# Side-chain swaps in a minibinder against a Salmonella cytoplasmic protein

The starting design was an 89-residue helical minibinder that the model could not place reliably on its target, a cytoplasmic protein from Salmonella. All structures and outcomes here were computed, not measured.

Target sequence: MKIEYQEGGAESRLVITSGFLWWRKHIHLVDEILLRVPQLRAVSEGFFIVTTTVSGFTADVLRAEMIVEGMGYKVMNAEMIHNSCIEADK

Starting binder: SPEAARATVEAALGEARGLREQGFSPEEAAREVFRLLRASGFRPARRTIEAVHRAVERMLREGPPAFESPEDQEVARLMLEELEEMLRQ

Predicted complex (target, then binder):
Amino acid sequence: MKIEYQEGGAESRLVITSGFLWWRKHIHLVDEILLRVPQLRAVSEGFFIVTTTVSGFTADVLRAEMIVEGMGYKVMNAEMIHNSCIEADK
Amino acid sequence: SPEAARATVEAALGEARGLREQGFSPEEAAREVFRLLRASGFRPARRTIEAVHRAVERMLREGPPAFESPEDQEVARLMLEELEEMLRQ
């Protein structure tokens, strides 16, 4: 399971990706996030690879990041690695 | 997207490879991957099934360079049959 934080300014995203055999664990994690931070939105899509995008206000997404880290998951920060977001006015 | 669909096919080929290491034939491995998907409770959207179907077709047209092994290619042919059946629903 891969979890990535994507900074977007006022709104941000937590992107959760897993193989289909781990769907129950995947959806349990997403449900836990939404239970504790109900302001967030989640959209799941995929087939043999399932991706859930959890989005909303940055403060709420950062709270979700803390929750998943507290559950023992590692969260990658794509913004720290990329210059693709540096010059974008989005 | 085509890149995501191809990655999805490659993930399925990876699962089938694990089953073949356990003694499954390519045909048995392909059928088991789709049985496990159905048993998981996850239901892919029709447009996603169509995108994955197109990705498998494209890889098969590319031929051996698209696959890590002839066994993966055989699995991909059987996946195409399973995907076509899903689209008939």

Each trial made two swaps in the incumbent, the best binder so far, so each outcome belonged to the pair.

## Trial 1

The swaps were A to F at position 12 and L to Q at position 36, neither with known contacts. Predicted affinity decreased. This variant also lacked a reliable placement, leaving no contacts to explain why.

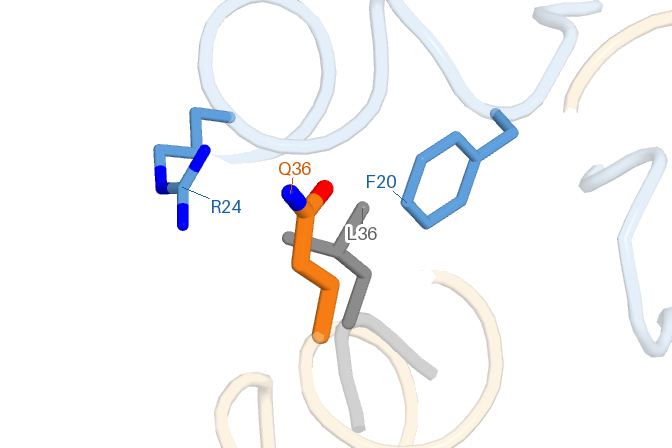
L (gray) to Q (orange) at position 36, with target F20 and R24 (blue) and the old binder overlaid on the new pose. Each close-up shows one of several predicted models, with close polar atoms joined by dashes; only those that persist from model to model count as bonds in the text.

## Trial 2

The still unplaced starting design took E to Y at position 15 and L to H at position 37. By the model, it became far more likely to bind, and this variant became the incumbent. Y15 lay against target F20 and L21, while H37 touched target F20, F47 and F48 and hydrogen-bonded to the F47 backbone. Covering these hydrophobic loops while adding a directional bond probably settled the pose.

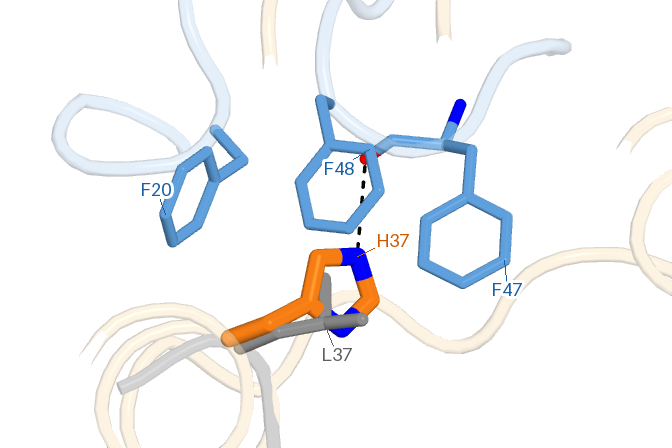
L to H at position 37, with target F20, F47 and F48.

## Trial 3

F to M at position 42 accompanied A to E at position 55. The binder's loop residue F42 had touched target W23, G46, F47 and V50; A55 had no steady partner. The pair was computed to be unfavorable. M42 kept the same partners, but binder T48 lost target G46 and binder I49 lost target F47, suggesting looser packing nearby.

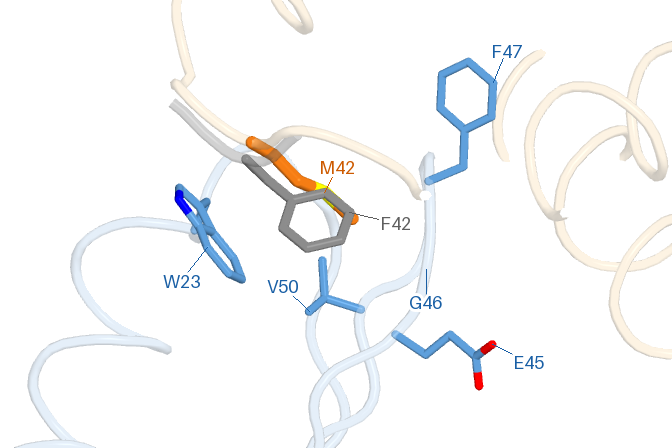
F to M at position 42, with target W23, E45, G46, F47 and V50.

## Trial 4

V to N at position 33 and V to L at position 52 replaced valines resting on target F48 and F47, respectively. Predicted affinity fell sharply. No dependable pose remained, possibly because polar asparagine suited the aromatic surface poorly.

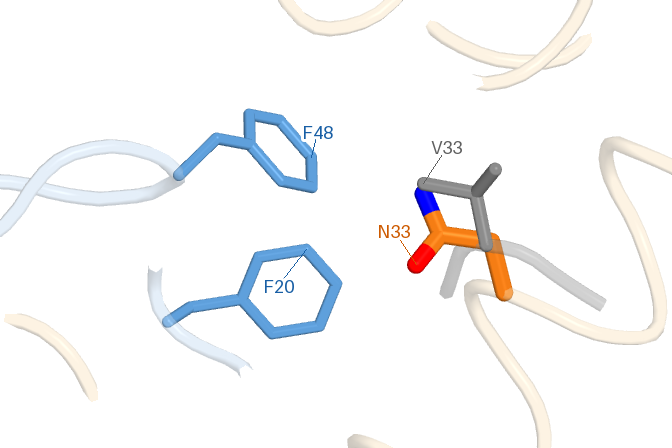
V to N at position 33, overlaid on the earlier pose, with target F20 and F48.

## Trial 5

Next came A to I at position 12, which touched target F48, and T to M at position 48, which touched target G46. The swaps were expected to hurt. I12 kept its partner, while M48 moved to target F47. The extra bulk may have fitted less neatly.

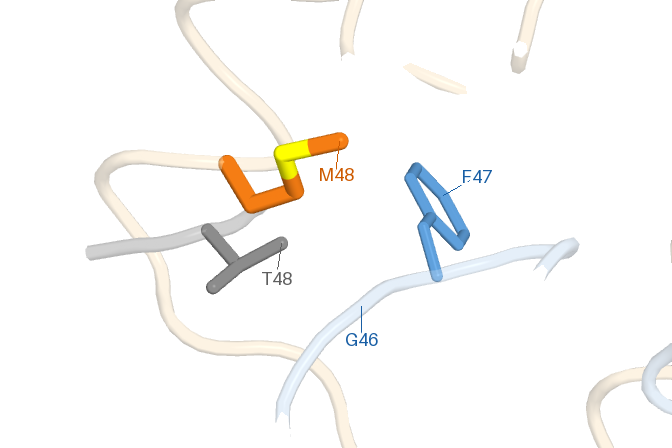
T to M at position 48, with target G46 and F47.

## Trial 6

S to W at position 40 joined F to V at position 42. S40 had touched target F20, and F42 had spanned target W23, G46, F47 and V50. The result was computed to be strongly unfavorable. W40 spread across target S18, G19, F20, W23, H26, I27 and V50, and V42 met target S44, E45 and V50. Binder H37 gained a backbone bond to target F48 but lost target F20, and binder L36 lost target L21, suggesting a displaced interface.

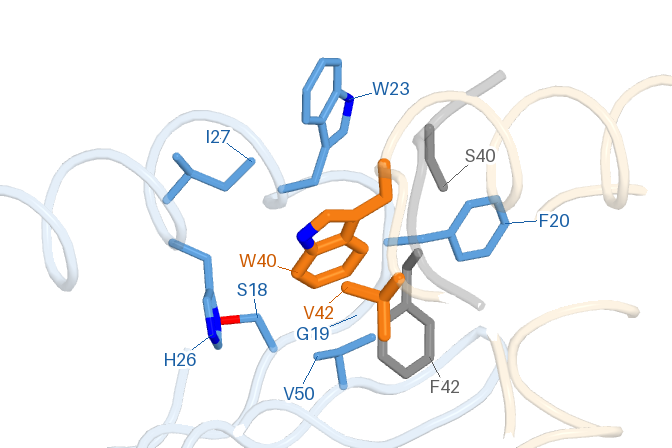
S to W at position 40 and F to V at position 42, with target S18, G19, F20, W23, H26, I27 and V50 and the old binder overlaid on the new pose.

## Trial 7

The swaps were A to L at position 39, which grazed target R24, and P to A at position 44, which rested on target F47. Binding became much less likely, by the model. The pose turned uncertain, perhaps because proline's rigid ring had shaped the binder's loop.

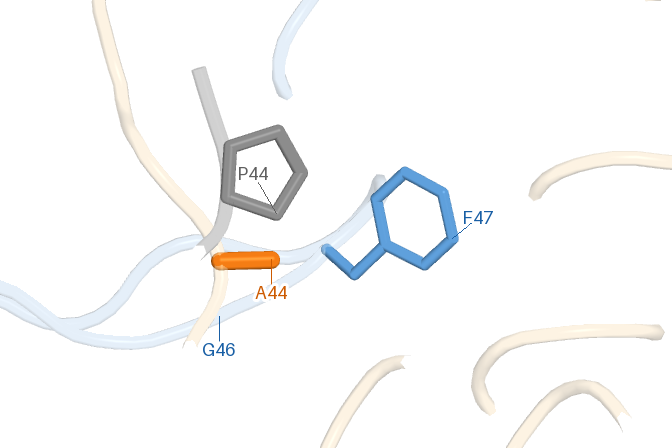
P to A at position 44, with target G46 and F47.

## Trial 8

A to Y at position 11, beside target I49, came with F to Y at position 42, against target W23, G46, F47 and V50. Predicted affinity increased, and both swaps were carried forward. Y11 reached target G19, F20, F48 and I49, while Y42 lost target F47 but hydrogen-bonded to the target G46 backbone. Binder T8 gained bonds to the backbone of target F48 and I49, so the first helix may have seated better.

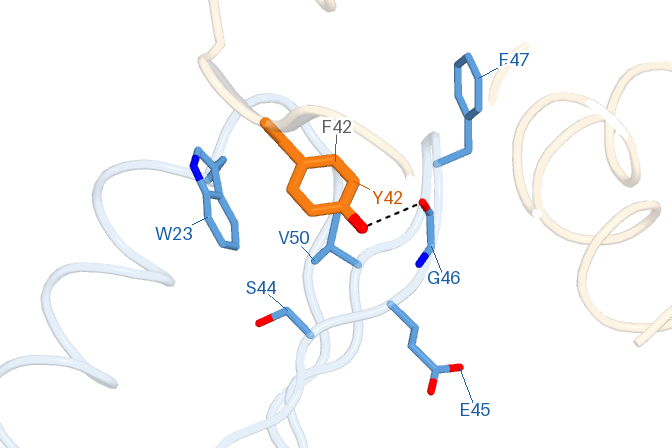
F to Y at position 42, with target W23, S44, E45, G46, F47 and V50.

## Trial 9

Y to W at position 11 was paired with F to P at position 34. Y11 had covered target G19, F20, F48 and I49, and F34 had met target F47 and F48. The pair was expected to hurt badly. W11 kept only target F48 and I49, P34 had no stable contact, and binder T8 lost its bonds to the target backbone. Proline, lacking an amide hydrogen, may have distorted the second helix.

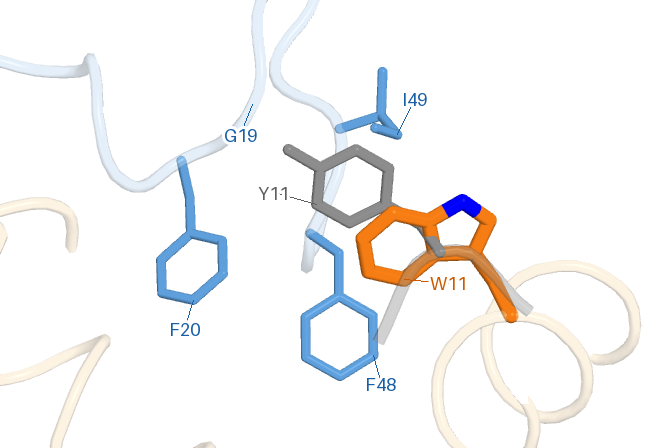
Y to W at position 11, with target G19, F20, F48 and I49.

## Trial 10

A to L at position 12 and P to Y at position 44 altered residues touching target F48 and F47, respectively. Predicted affinity dropped steeply. The model found no convincing placement; crowding or a reshaped binder loop could have been responsible.

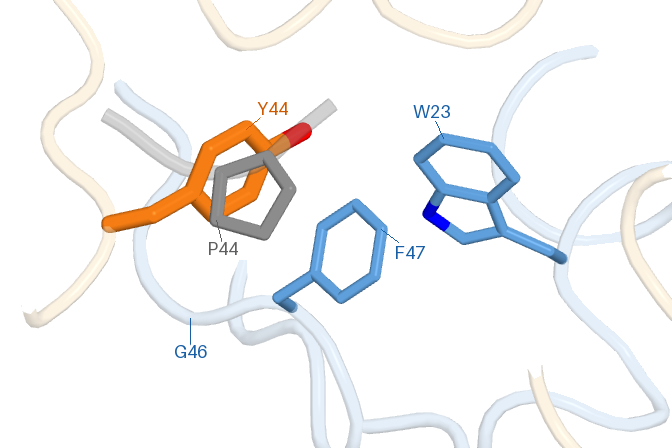
P to Y at position 44, with target W23, G46 and F47.

## Trial 11

T to Q at position 8 accompanied Y to F at position 42. T8 had bonded to the backbone of target F48 and I49; Y42 had touched target W23, G46 and V50, bonding to G46. The pair was computed to be favorable and gave the new incumbent. Q8 kept threonine's bonds and added packing against target F47 and I49, while F42 regained target F47. Better packing apparently outweighed the lost hydroxyl bond.

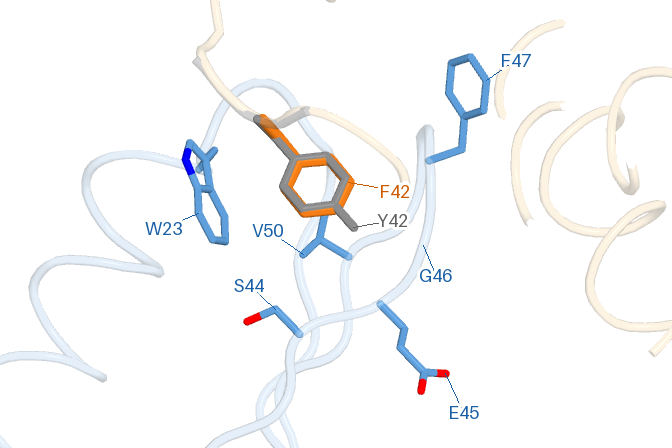
Y to F at position 42, with target W23, S44, E45, G46, F47 and V50.

## Trial 12

Q to M at position 8 and F to M at position 42 replaced the amide bonded to target F48 and I49 and the ring on target W23, G46, F47 and V50. The variant was less likely to bind, by the model. M8 lay along target G46 through I49, and M42 exchanged target G46 for F20. Packing probably could not replace glutamine's hydrogen bonds.

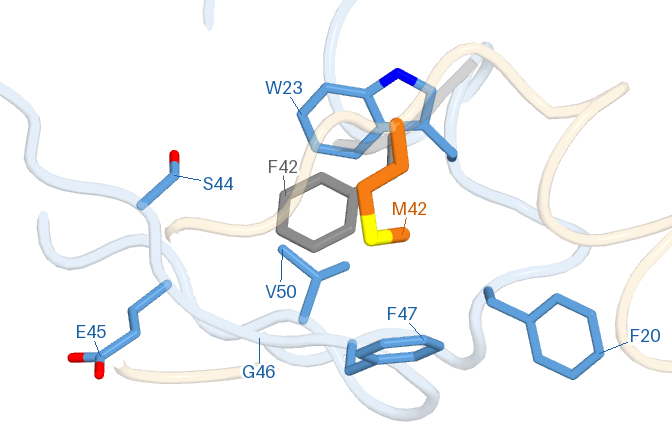
F to M at position 42, with target F20, W23, S44, E45, G46, F47 and V50.

## Trial 13

H to W at position 37 came with F to K at position 42. Both old rings had touched target F47, with H37 bonding to its backbone. Predicted affinity decreased greatly. W37 kept histidine's contacts and added target W23, but K42 held only target W23 and V50. A charge on this hydrophobic patch, or tryptophan's bulk, may have been costly.

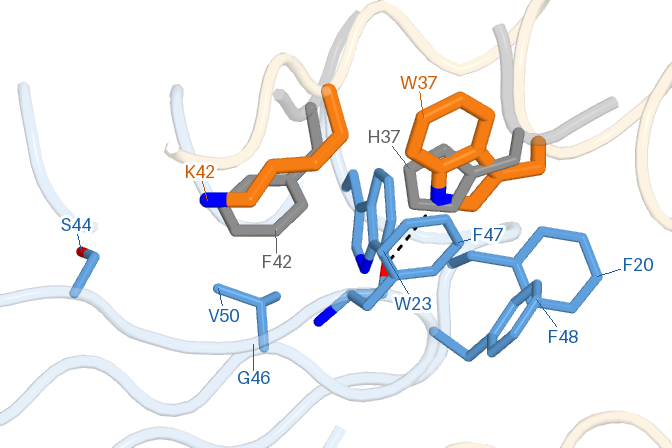
H to W at position 37 and F to K at position 42, with target F20, W23, S44, G46, F47, F48 and V50.

## Trial 14

F to E at position 42 and T to S at position 48 changed residues that shared target G46 as a partner. The combination was computed to be highly unfavorable. S48 hydrogen-bonded to that glycine's backbone, but E42 touched only target W23 and I27. The carboxylate was probably a poor substitute for a nonpolar ring.

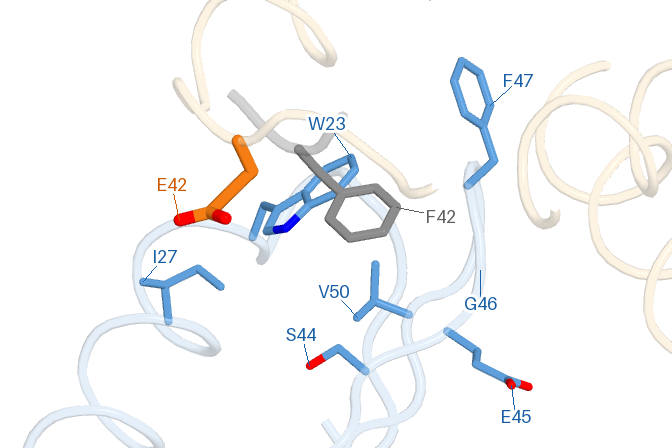
F to E at position 42, with target W23, I27, S44, E45, G46, F47 and V50.

## Trial 15

The same neighbors of target G46 were swapped again, F to A at position 42 and T to M at position 48. Predicted affinity declined. A42 reached only target W23, and M48's spread over target E45, G46 and F47 apparently did not make up for the missing ring.

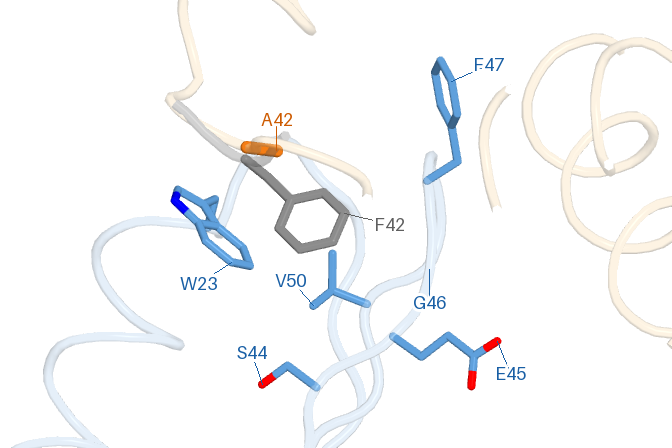
F to A at position 42, with target W23, S44, E45, G46, F47 and V50.

## Trial 16

Q to T at position 8 joined T to V at position 48. Q8 had lain against target F47 and I49, and T48 against target G46. The swaps were expected to hurt considerably. T8 kept the bonds to the target backbone without glutamine's packing, and V48 touched target E45 and G46. Lost packing and a nonpolar group beside glutamate may both have mattered.

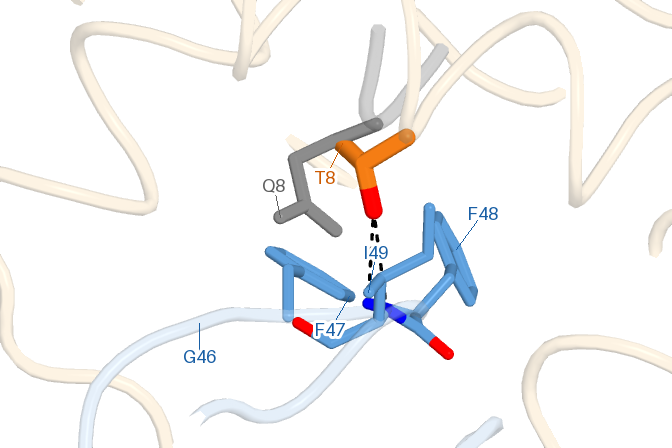
Q to T at position 8, with target G46, F47, F48 and I49.

## Trial 17

Q to T at position 8 and H to F at position 37 replaced side chains bonded to the target backbone from F47 through I49. By the model, binding became less likely. T8 again bonded without packing, while F37 packed like histidine without bonding. Each position seemed to benefit from doing both.

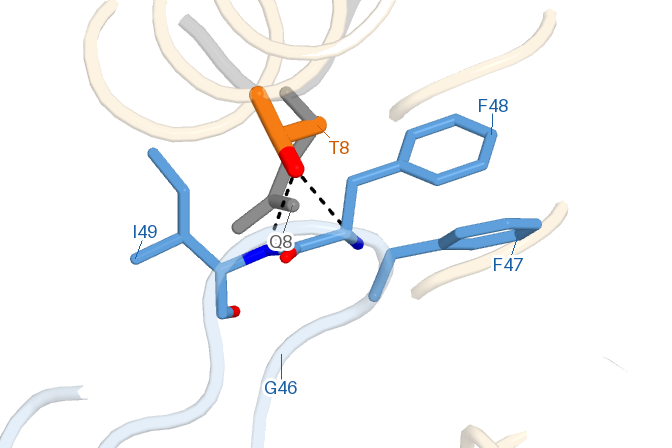
Q to T at position 8, with target G46, F47, F48 and I49.

## Trial 18

F to W at position 42 and V to L at position 52 enlarged residues touching target F47. The pair was computed to be unfavorable. W42 lost that contact, gaining target S44, E45 and a bond to the G46 backbone; L52 added target F48. Reaching farther apparently did not improve the fit.

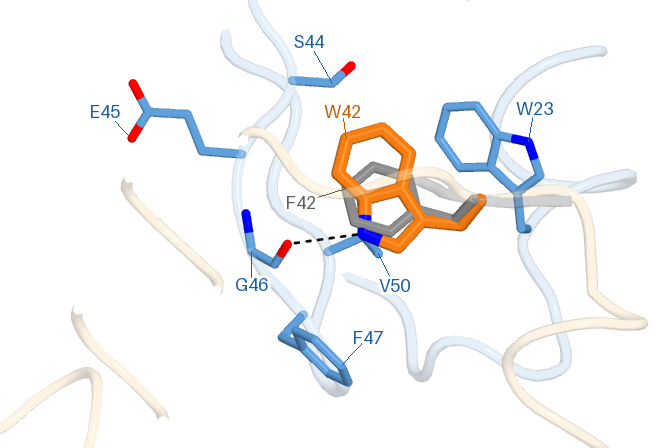
F to W at position 42, with target W23, S44, E45, G46, F47 and V50.

## What the predictions favor

The best design came from trial 11. It differed from the start by Q8, Y11, Y15 and H37, had a confidently modelled interface, and was predicted to be far more likely to bind.

Final binder: SPEAARAQVEYALGYARGLREQGFSPEEAAREVFRLHRASGFRPARRTIEAVHRAVERMLREGPPAFESPEDQEVARLMLEELEEMLRQ

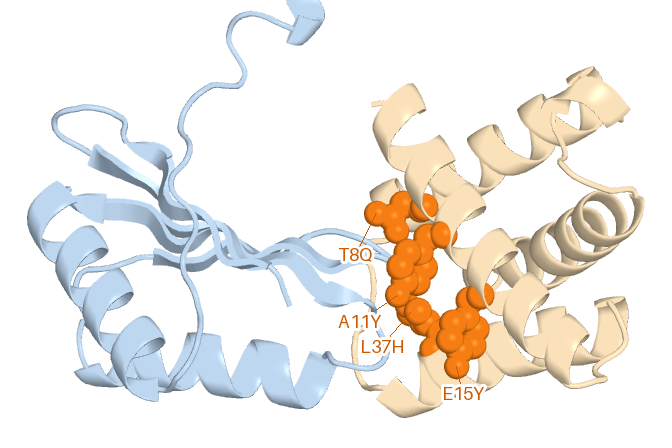
The final complex, with the target pale blue, the binder pale orange and side chains changed from the start as orange spheres.

The predictions favored a binder that enclosed the target's hydrophobic loop residues F20, L21, F47 and F48 while hydrogen-bonding to the backbone from F47 through I49. Binder Q8 and H37 supplied both packing and bonds. Aromatic rings suited binder positions 11, 15, 34 and 42, with phenylalanine at 42 bridging target W23 and F47. Around them, the preferred binder kept small A12 and S40, compact nonpolar V33 and V52, rigid P44 and polar T48.

Because swaps came in pairs, individual preferences remained inferences. With that caution, the predictions argued against charge or a missing ring at binder position 42, proline at 34, a polar residue at 33, replacing P44, extra bulk at 12, 40 or 52, and side chains unable to hydrogen-bond at 8 or 37.